Mutating a minibinder against a cupin domain protein

The target is a cupin type-2 domain-containing protein from Bacteroidota. Its site combines an exposed strand and the loop before it, a hydrophobic patch on the neighbouring sheet, and the N-terminal tail. The binder has 85 residues. All structures and binding effects here are inferred by computation, not observed in experiments.

Target sequence: MTKFEKGKVFKATEVIDYTDGGVVSKEFIHSNAGSVTVFSFDAGQGLSEHTAPYDALLQVIDGVMELTVEDKVFDIKSGESFVIPSGARHSVKANERFKMVITMIRG

Starting binder: RIEELLEEYKDALETAAEIMGIGDEMKEDATYILVEDALVRISPNDLPVVVLPNGNVIFYPREQFDGMSYEEIAEKAYEKAIASQ

Predicted structure:
């Protein structure tokens, strides 16, 4: 598997494209200490309500993400960010396609 | 062959699945099918997942494949994934 190239300037929005009717992901960084991953969500895609055992930093880099956390709804626009607390119930909806970078730190 | 690819792709697959909220269930009831050099994970109740050798991990809702066998799902999901590359 080709690892993400280090030591090079890149635009996160250009690393992956949208796929029709689906969600694409690719890791920038993967280690025992955590991960940094870019996602693209086609319109109509989303994540059902769930929890994660670590805080998650979400940074929207294209489009608008609808994020629900503990029944509160947030629209997160390109250039904006959100930290989902560990253990908080959350769901994601792409009313329009969007891209985000998610950073998770373990430990 | 599949075991080797699963080991190679394992960290990316597990991390992406965890973020998608399907982490632990993926391990216990999944079928893995090799299409070309891509690994396709299919389970009865979760999204089909395509892992490409370039590191992309791609998820499609299960209903896009209603009525298909696992082999048909794997081929269709692969075709969709490479078309977007």

At the start, binder V57 and F59 in strand 4 pair through their backbones with target S25 and V23. Binder helix 1 runs from the target's tail to the hydrophobic patch, while binder Y60 and helix 3 meet the target loop from T19 to G22. Every mutation is in the binder, and each mutant is compared with the reference, the best design so far.

The first mutant combines M20G and K80S. M20 in helix 1 rests against target V23, F39 and L47, and K80 in helix 3 hydrogen-bonds to the backbone of target D20. The mutant scores below the start. Both new residues only graze the target, and binder Y60 loses its hydrogen bond to target T19. Glycine probably leaves hydrophobic surface uncovered, though the lost loop bonds could matter too.

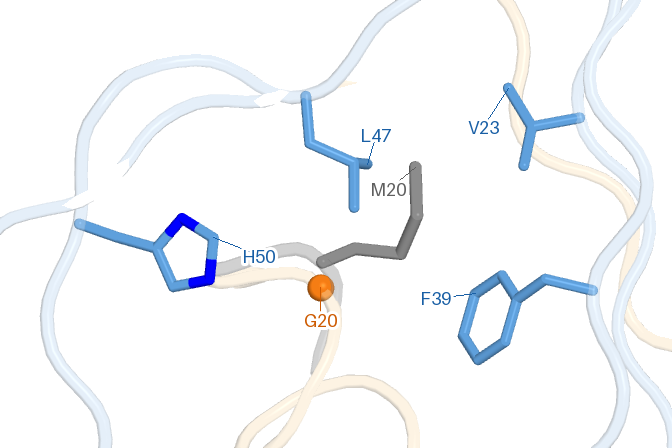
M20G beside target V23, F39, L47 and H50, with the old side chain gray, the new residue orange and target residues blue. Throughout, dashed lines are the polar contacts of just the one model drawn; the description keeps to bonds found in a majority of the models.

Next come Y9R, A16F and N56Q. In helix 1, Y9 lies against target M1 and A16 just reaches target S25 and F39, while N56 in strand 4 touches target V24. The ranking hardly moves, and the start remains the reference. F16 now meets target F39 and Q56 adds target I16 and K26, but helix 1 lets go of target M1. The gains and losses may cancel.

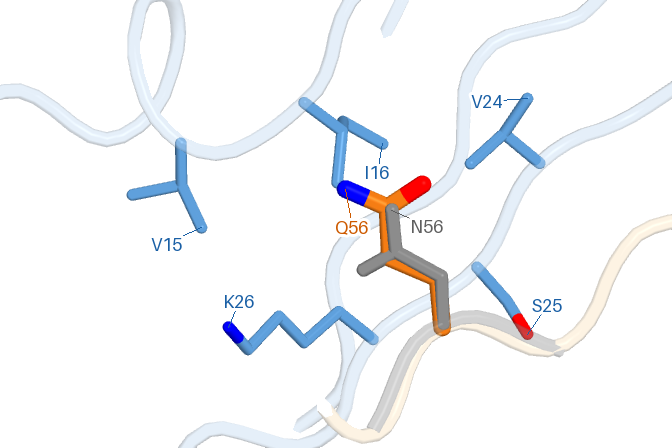
N56Q with target I16, V24 and K26.

Y9H and N56E revisit the residues touching target M1 and V24. This pair ranks higher and becomes the reference. H9 stays against target M1, and E56 spreads across target I16, V24 and K26, although binder T15 loses its hydrogen bonds to target E27 and H30. A longer, acidic side chain plausibly suits the nearby lysine, but either mutation could be responsible.

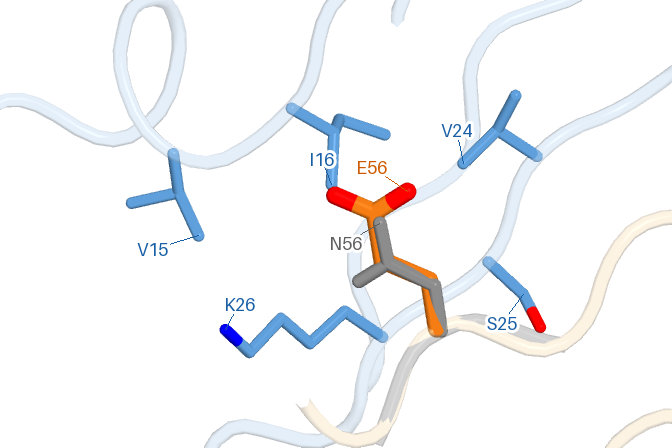
N56E with target I16, V24 and K26.

I19E, P61N and K80Y alter three separate regions. I19 in helix 1 nestles among target F39, I102 and M104, loop residue P61 touches target Q45, and K80 here forms a salt bridge with target D20. The result scores far below the reference. E19 hydrogen-bonds to target T37 but leaves target I102 and M104, N61 makes a backbone bond to target G21, and Y80 loses the lysine's bonds. Placing a charge in the hydrophobic patch is a likely cost.

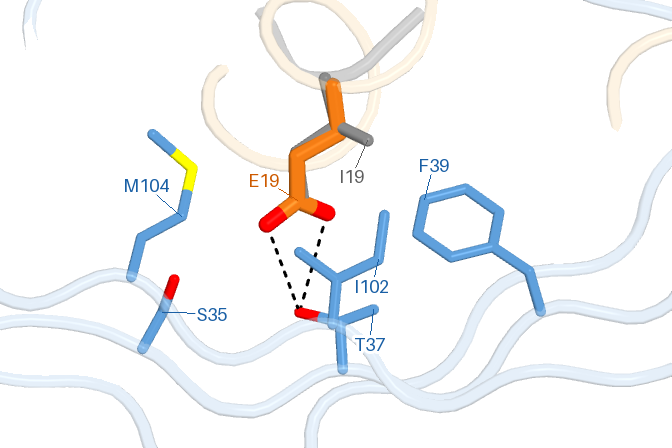
I19E among target T37, F39, I102 and M104.

G55D, on its own, replaces a loop glycine that brushes target T2, S25 and K26. It scores above the reference and is carried forward. D55 forms a salt bridge with target K3, despite lying near the like charge of target E27. Binder E8 also gains hydrogen bonds to target T2 and K3, and H9 settles against target T2. In this setting, the benefit seems to come from engaging the tail.

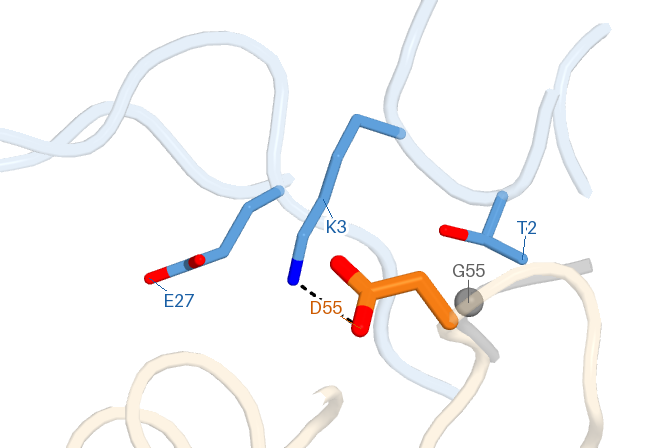
G55D near target T2, K3 and E27.

D11S, G21N and N54E follow. D11 in helix 1 leans on target H30; in the binder's loops, G21 skims target H50 and N54 has a backbone hydrogen bond to target K26. Together they rank far lower. S11 hydrogen-bonds to target K3, N21 meets target H50, and E54 pairs with the charge of target K26. These look useful, but binder I19 loses its backbone bond to target H50, perhaps because the adjoining turn needs glycine's flexibility.

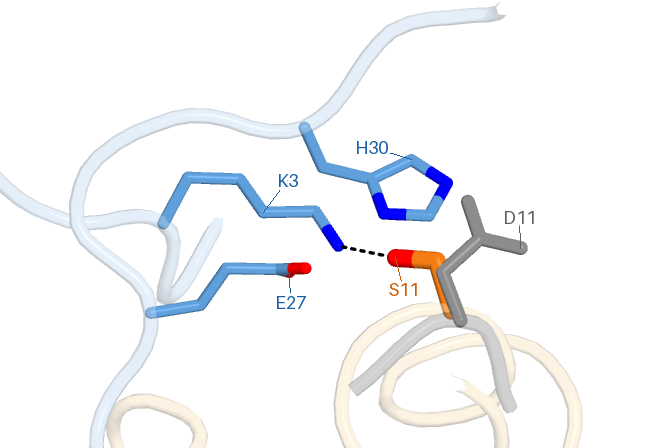
D11S near target K3, E27 and H30.

H9N changes only the histidine resting on target T2, and it scores below the reference. N9 makes no lasting contact, and neighbouring binder E8 loses its hydrogen bonds to target T2 and K3. The ring may help hold the tail in a way the smaller amide cannot.

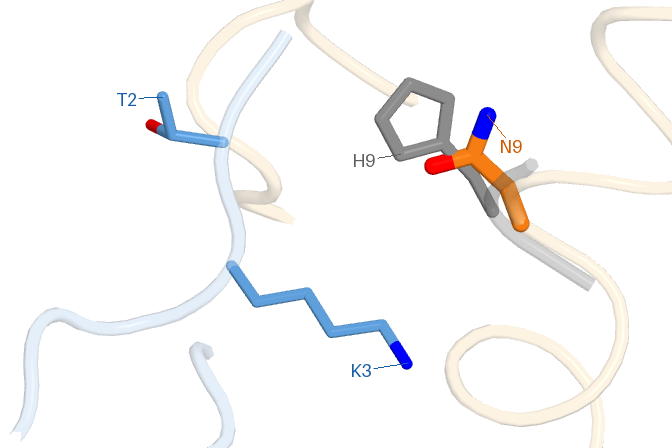
H9N beside target T2 and K3.

E56W and F59Y both enlarge residues in strand 4, where E56 touches target I16 and K26, and F59 pairs with and leans on target V23. The mutant falls far below the reference. W56 adds target V24 and Y59 preserves the pairing, while binder E8 loses its bond to target K3 and A12 parts from target E27. The local contacts do not explain so large a drop, though removing an acid beside a lysine may contribute.

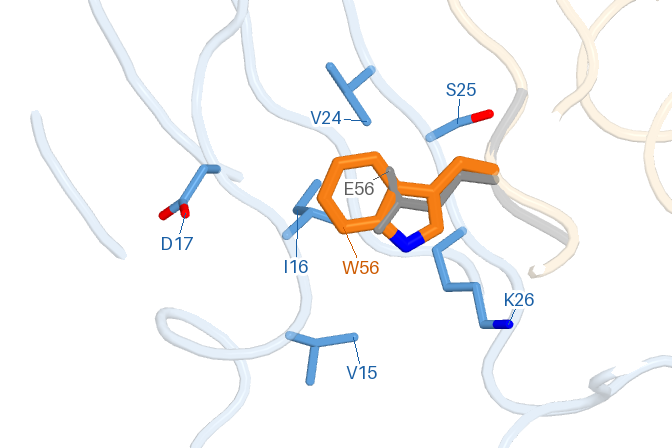
E56W with target I16, V24 and K26.

E8R, A16Y and N54D replace the glutamate bonded to the target's tail, the alanine near target F39 and the asparagine bonded to target K26. This combination ranks lower. D54 gains a salt bridge with target K26, but R8 loses the tail hydrogen bonds and Y16 finds no stable partner. Binder I19 and M20 also slip off target M104 and V23, respectively, suggesting that helix 1 sits less snugly.

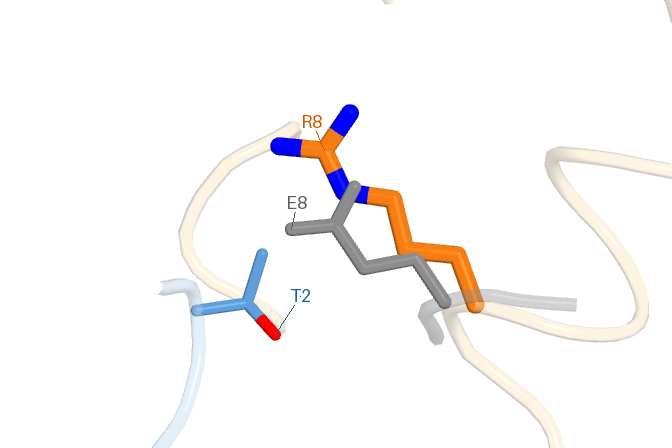
E8R beside target T2.

N54D returns with Y70D. N54 has its backbone bond to target K26, whereas Y70 in helix 3 has no regular contact with the target. The pair scores below the reference. D54 keeps that bond and adds the salt bridge, and D70 stays off the interface, so the contacts offer no explanation. Losing the tyrosine might unsettle the binder itself, or a third consecutive acid at positions 54 to 56 might be unfavorable.

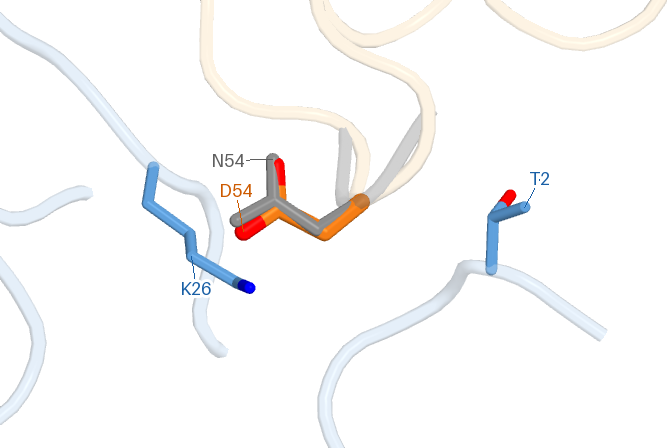
N54D near target T2 and K26.

Another mutant carries A12V, D55H and E56R. A12 in helix 1 touches target E27, D55 pairs with target K3, and E56 lies against target I16 and K26. It ranks far lower. V12 retains its contact and R56 bonds to the backbone of target V15, but H55 loses the salt bridge, and binder E8 loses its tail hydrogen bonds. Trading two acids for histidine and arginine probably suits the two target lysines poorly.

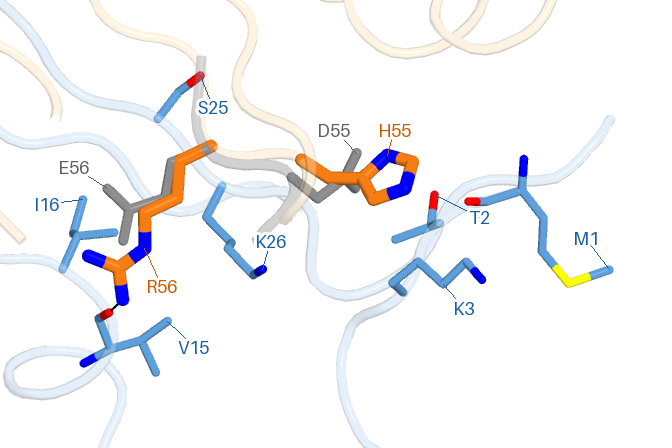
D55H and E56R with target T2, K3, V15, I16 and K26.

I19Y, V50I and E56L change the isoleucine in the hydrophobic patch, a strand 3 valine outside the interface, and the glutamate on target I16 and K26. The design scores far below the reference. Y19 keeps the isoleucine's partners and adds a hydrogen bond to target S35, while L56 loses target I16 and binder E8 loses its tail bonds. The bulky ring may displace helix 1, although its effect cannot be separated from the others.

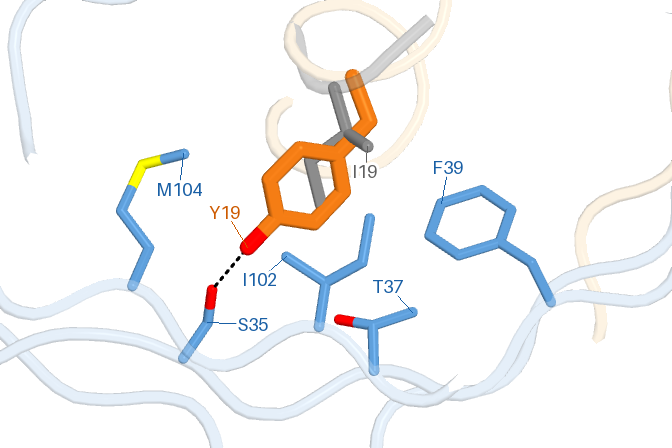
I19Y among target S35, F39, I102 and M104.

P53F, E63S and A81V lie at the margins. P53 in strand 3 grazes target T2, loop residue E63 has no persistent partner, and A81 in helix 3 just reaches target T19. This mutant ranks higher, and all three mutations enter the reference. None of the new residues holds a target contact. However, binder D55 now forms a salt bridge with target K26 and E56 regains target V24, while binder E8 and N54 lose hydrogen bonds. The benefit is presumably indirect, perhaps through a repositioned loop before strand 4.

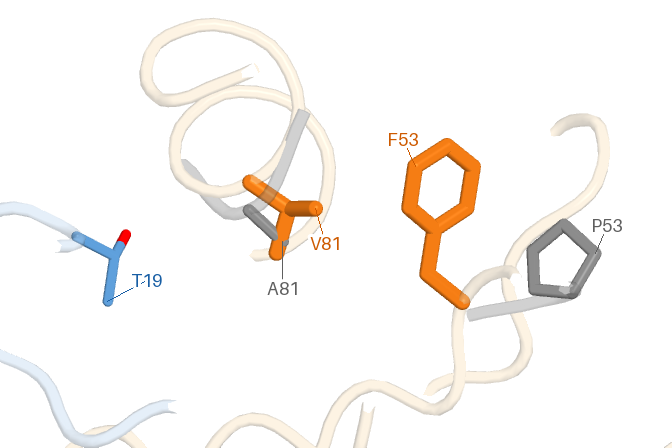
P53F and A81V, shown with target T19.

G21L and Y60T replace the binder's glycine near target H50 and the strand 4 tyrosine that covers target T19, G21 and G22 and hydrogen-bonds to that threonine. They rank far lower. T60 scarcely reaches the loop, L21 has no steady partner, and binder I19 again loses its backbone bond to target H50. Both removing a broad ring from the target's glycines and stiffening the binder's turn could be costly.

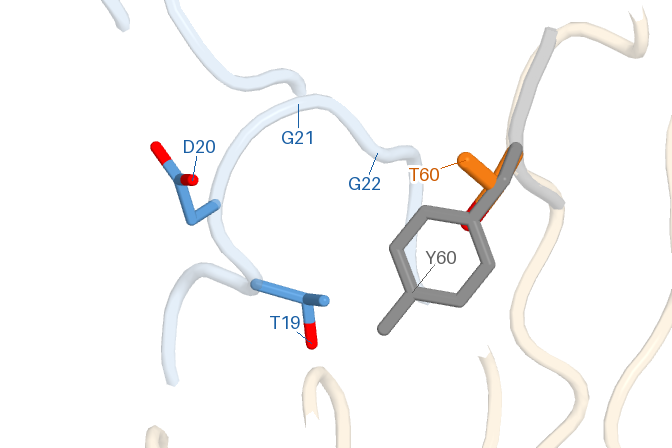
Y60T beside target T19, D20, G21 and G22.

M20V alone shortens the side chain lying on target V23, F39 and L47. It scores about level with the reference and is not kept. V20 gives up target V23 but still meets target F39 and L47, which suggests that a smaller hydrophobic residue suffices if it covers those two.

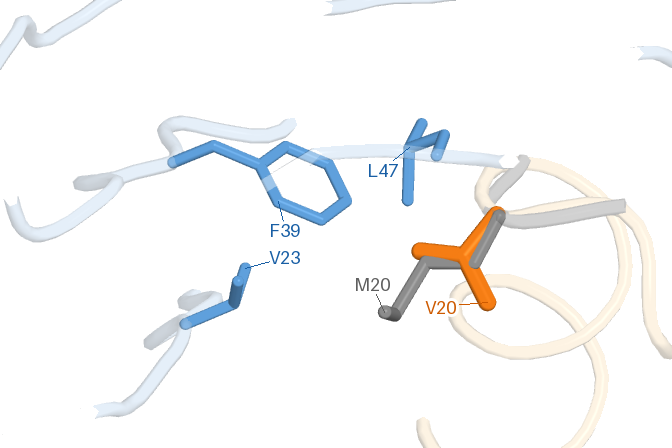
M20V with target V23, F39 and L47.

M20H changes the same methionine, alongside A12K and K80H, where the old residues touch target E27 and bond to the backbone of target D20. The mutant ranks lower. K12 gains a hydrogen bond to the backbone of target T2, but H20 retains only target L47 and H80 loses the loop bond. As with glycine at position 20, uncovering target F39 is a plausible cost, though both mutants also lack binder K80.

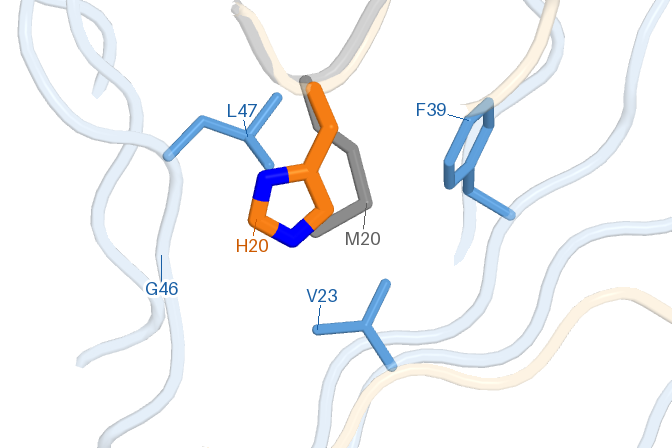
M20H with target V23, F39 and L47.

D55G, E56N and S63E restore three starting residues. In the reference, D55 and E56 both form salt bridges with target K26, and S63 is off the interface. The ranking is essentially unchanged, so the reference stands. Both bridges disappear, N56 keeps target V24, and binder T15 recovers its hydrogen bonds to target E27 and H30. Those bonds may compensate, and the value of the acids seems to depend on their surroundings.

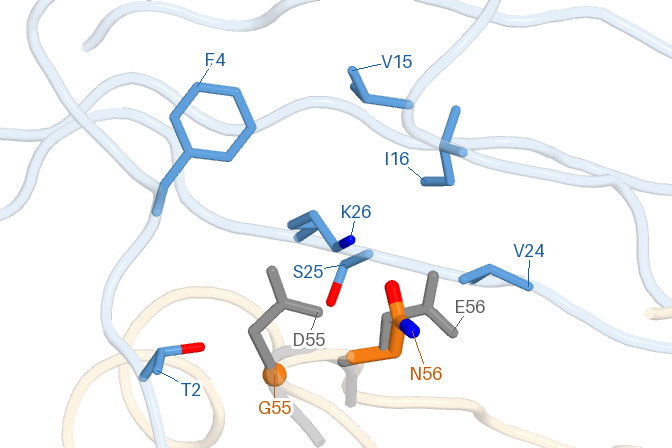
E56N and D55G with target T2, V24, S25 and K26.

The best design therefore carries Y9H, P53F, G55D, N56E, E63S and A81V. It scores far above the start, and its interface is predicted with confidence.

Final binder: RIEELLEEHKDALETAAEIMGIGDEMKEDATYILVEDALVRISPNDLPVVVLFNDEVIFYPRSQFDGMSYEEIAEKAYEKVIASQ

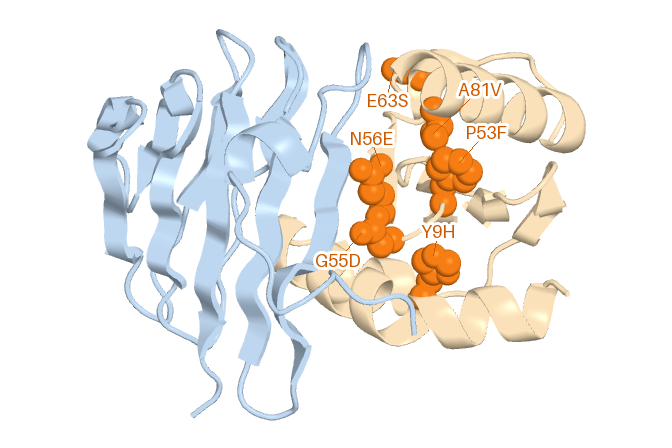
The final complex, with the target pale blue, the binder pale orange and side chains that differ from the start as orange spheres.

The predictions favor a binder that pairs its backbone at positions 57 and 59 with target S25 and V23 and covers the patch around target F39 with nonpolar side chains. Isoleucine suits binder position 19, and either methionine or valine serves at 20. The best design also retains binder G21 in the turn, Y60 over the target's loop and K80 bonded to target D20, although the evidence for these, as for I19, comes from combined mutations.

Near the target's tail, histidine is favored over asparagine at binder position 9. Acids at 55 and 56 suit the nearby target lysines, but appear dispensable once binder F53 and V81 are present. The predictions disfavor combinations that put a charge or a large ring at 19, glycine or histidine at 20, an acid at 54, or tryptophan, leucine or arginine at 56. An extra hydrogen bond or salt bridge is, by itself, a poor guide to stronger predicted binding.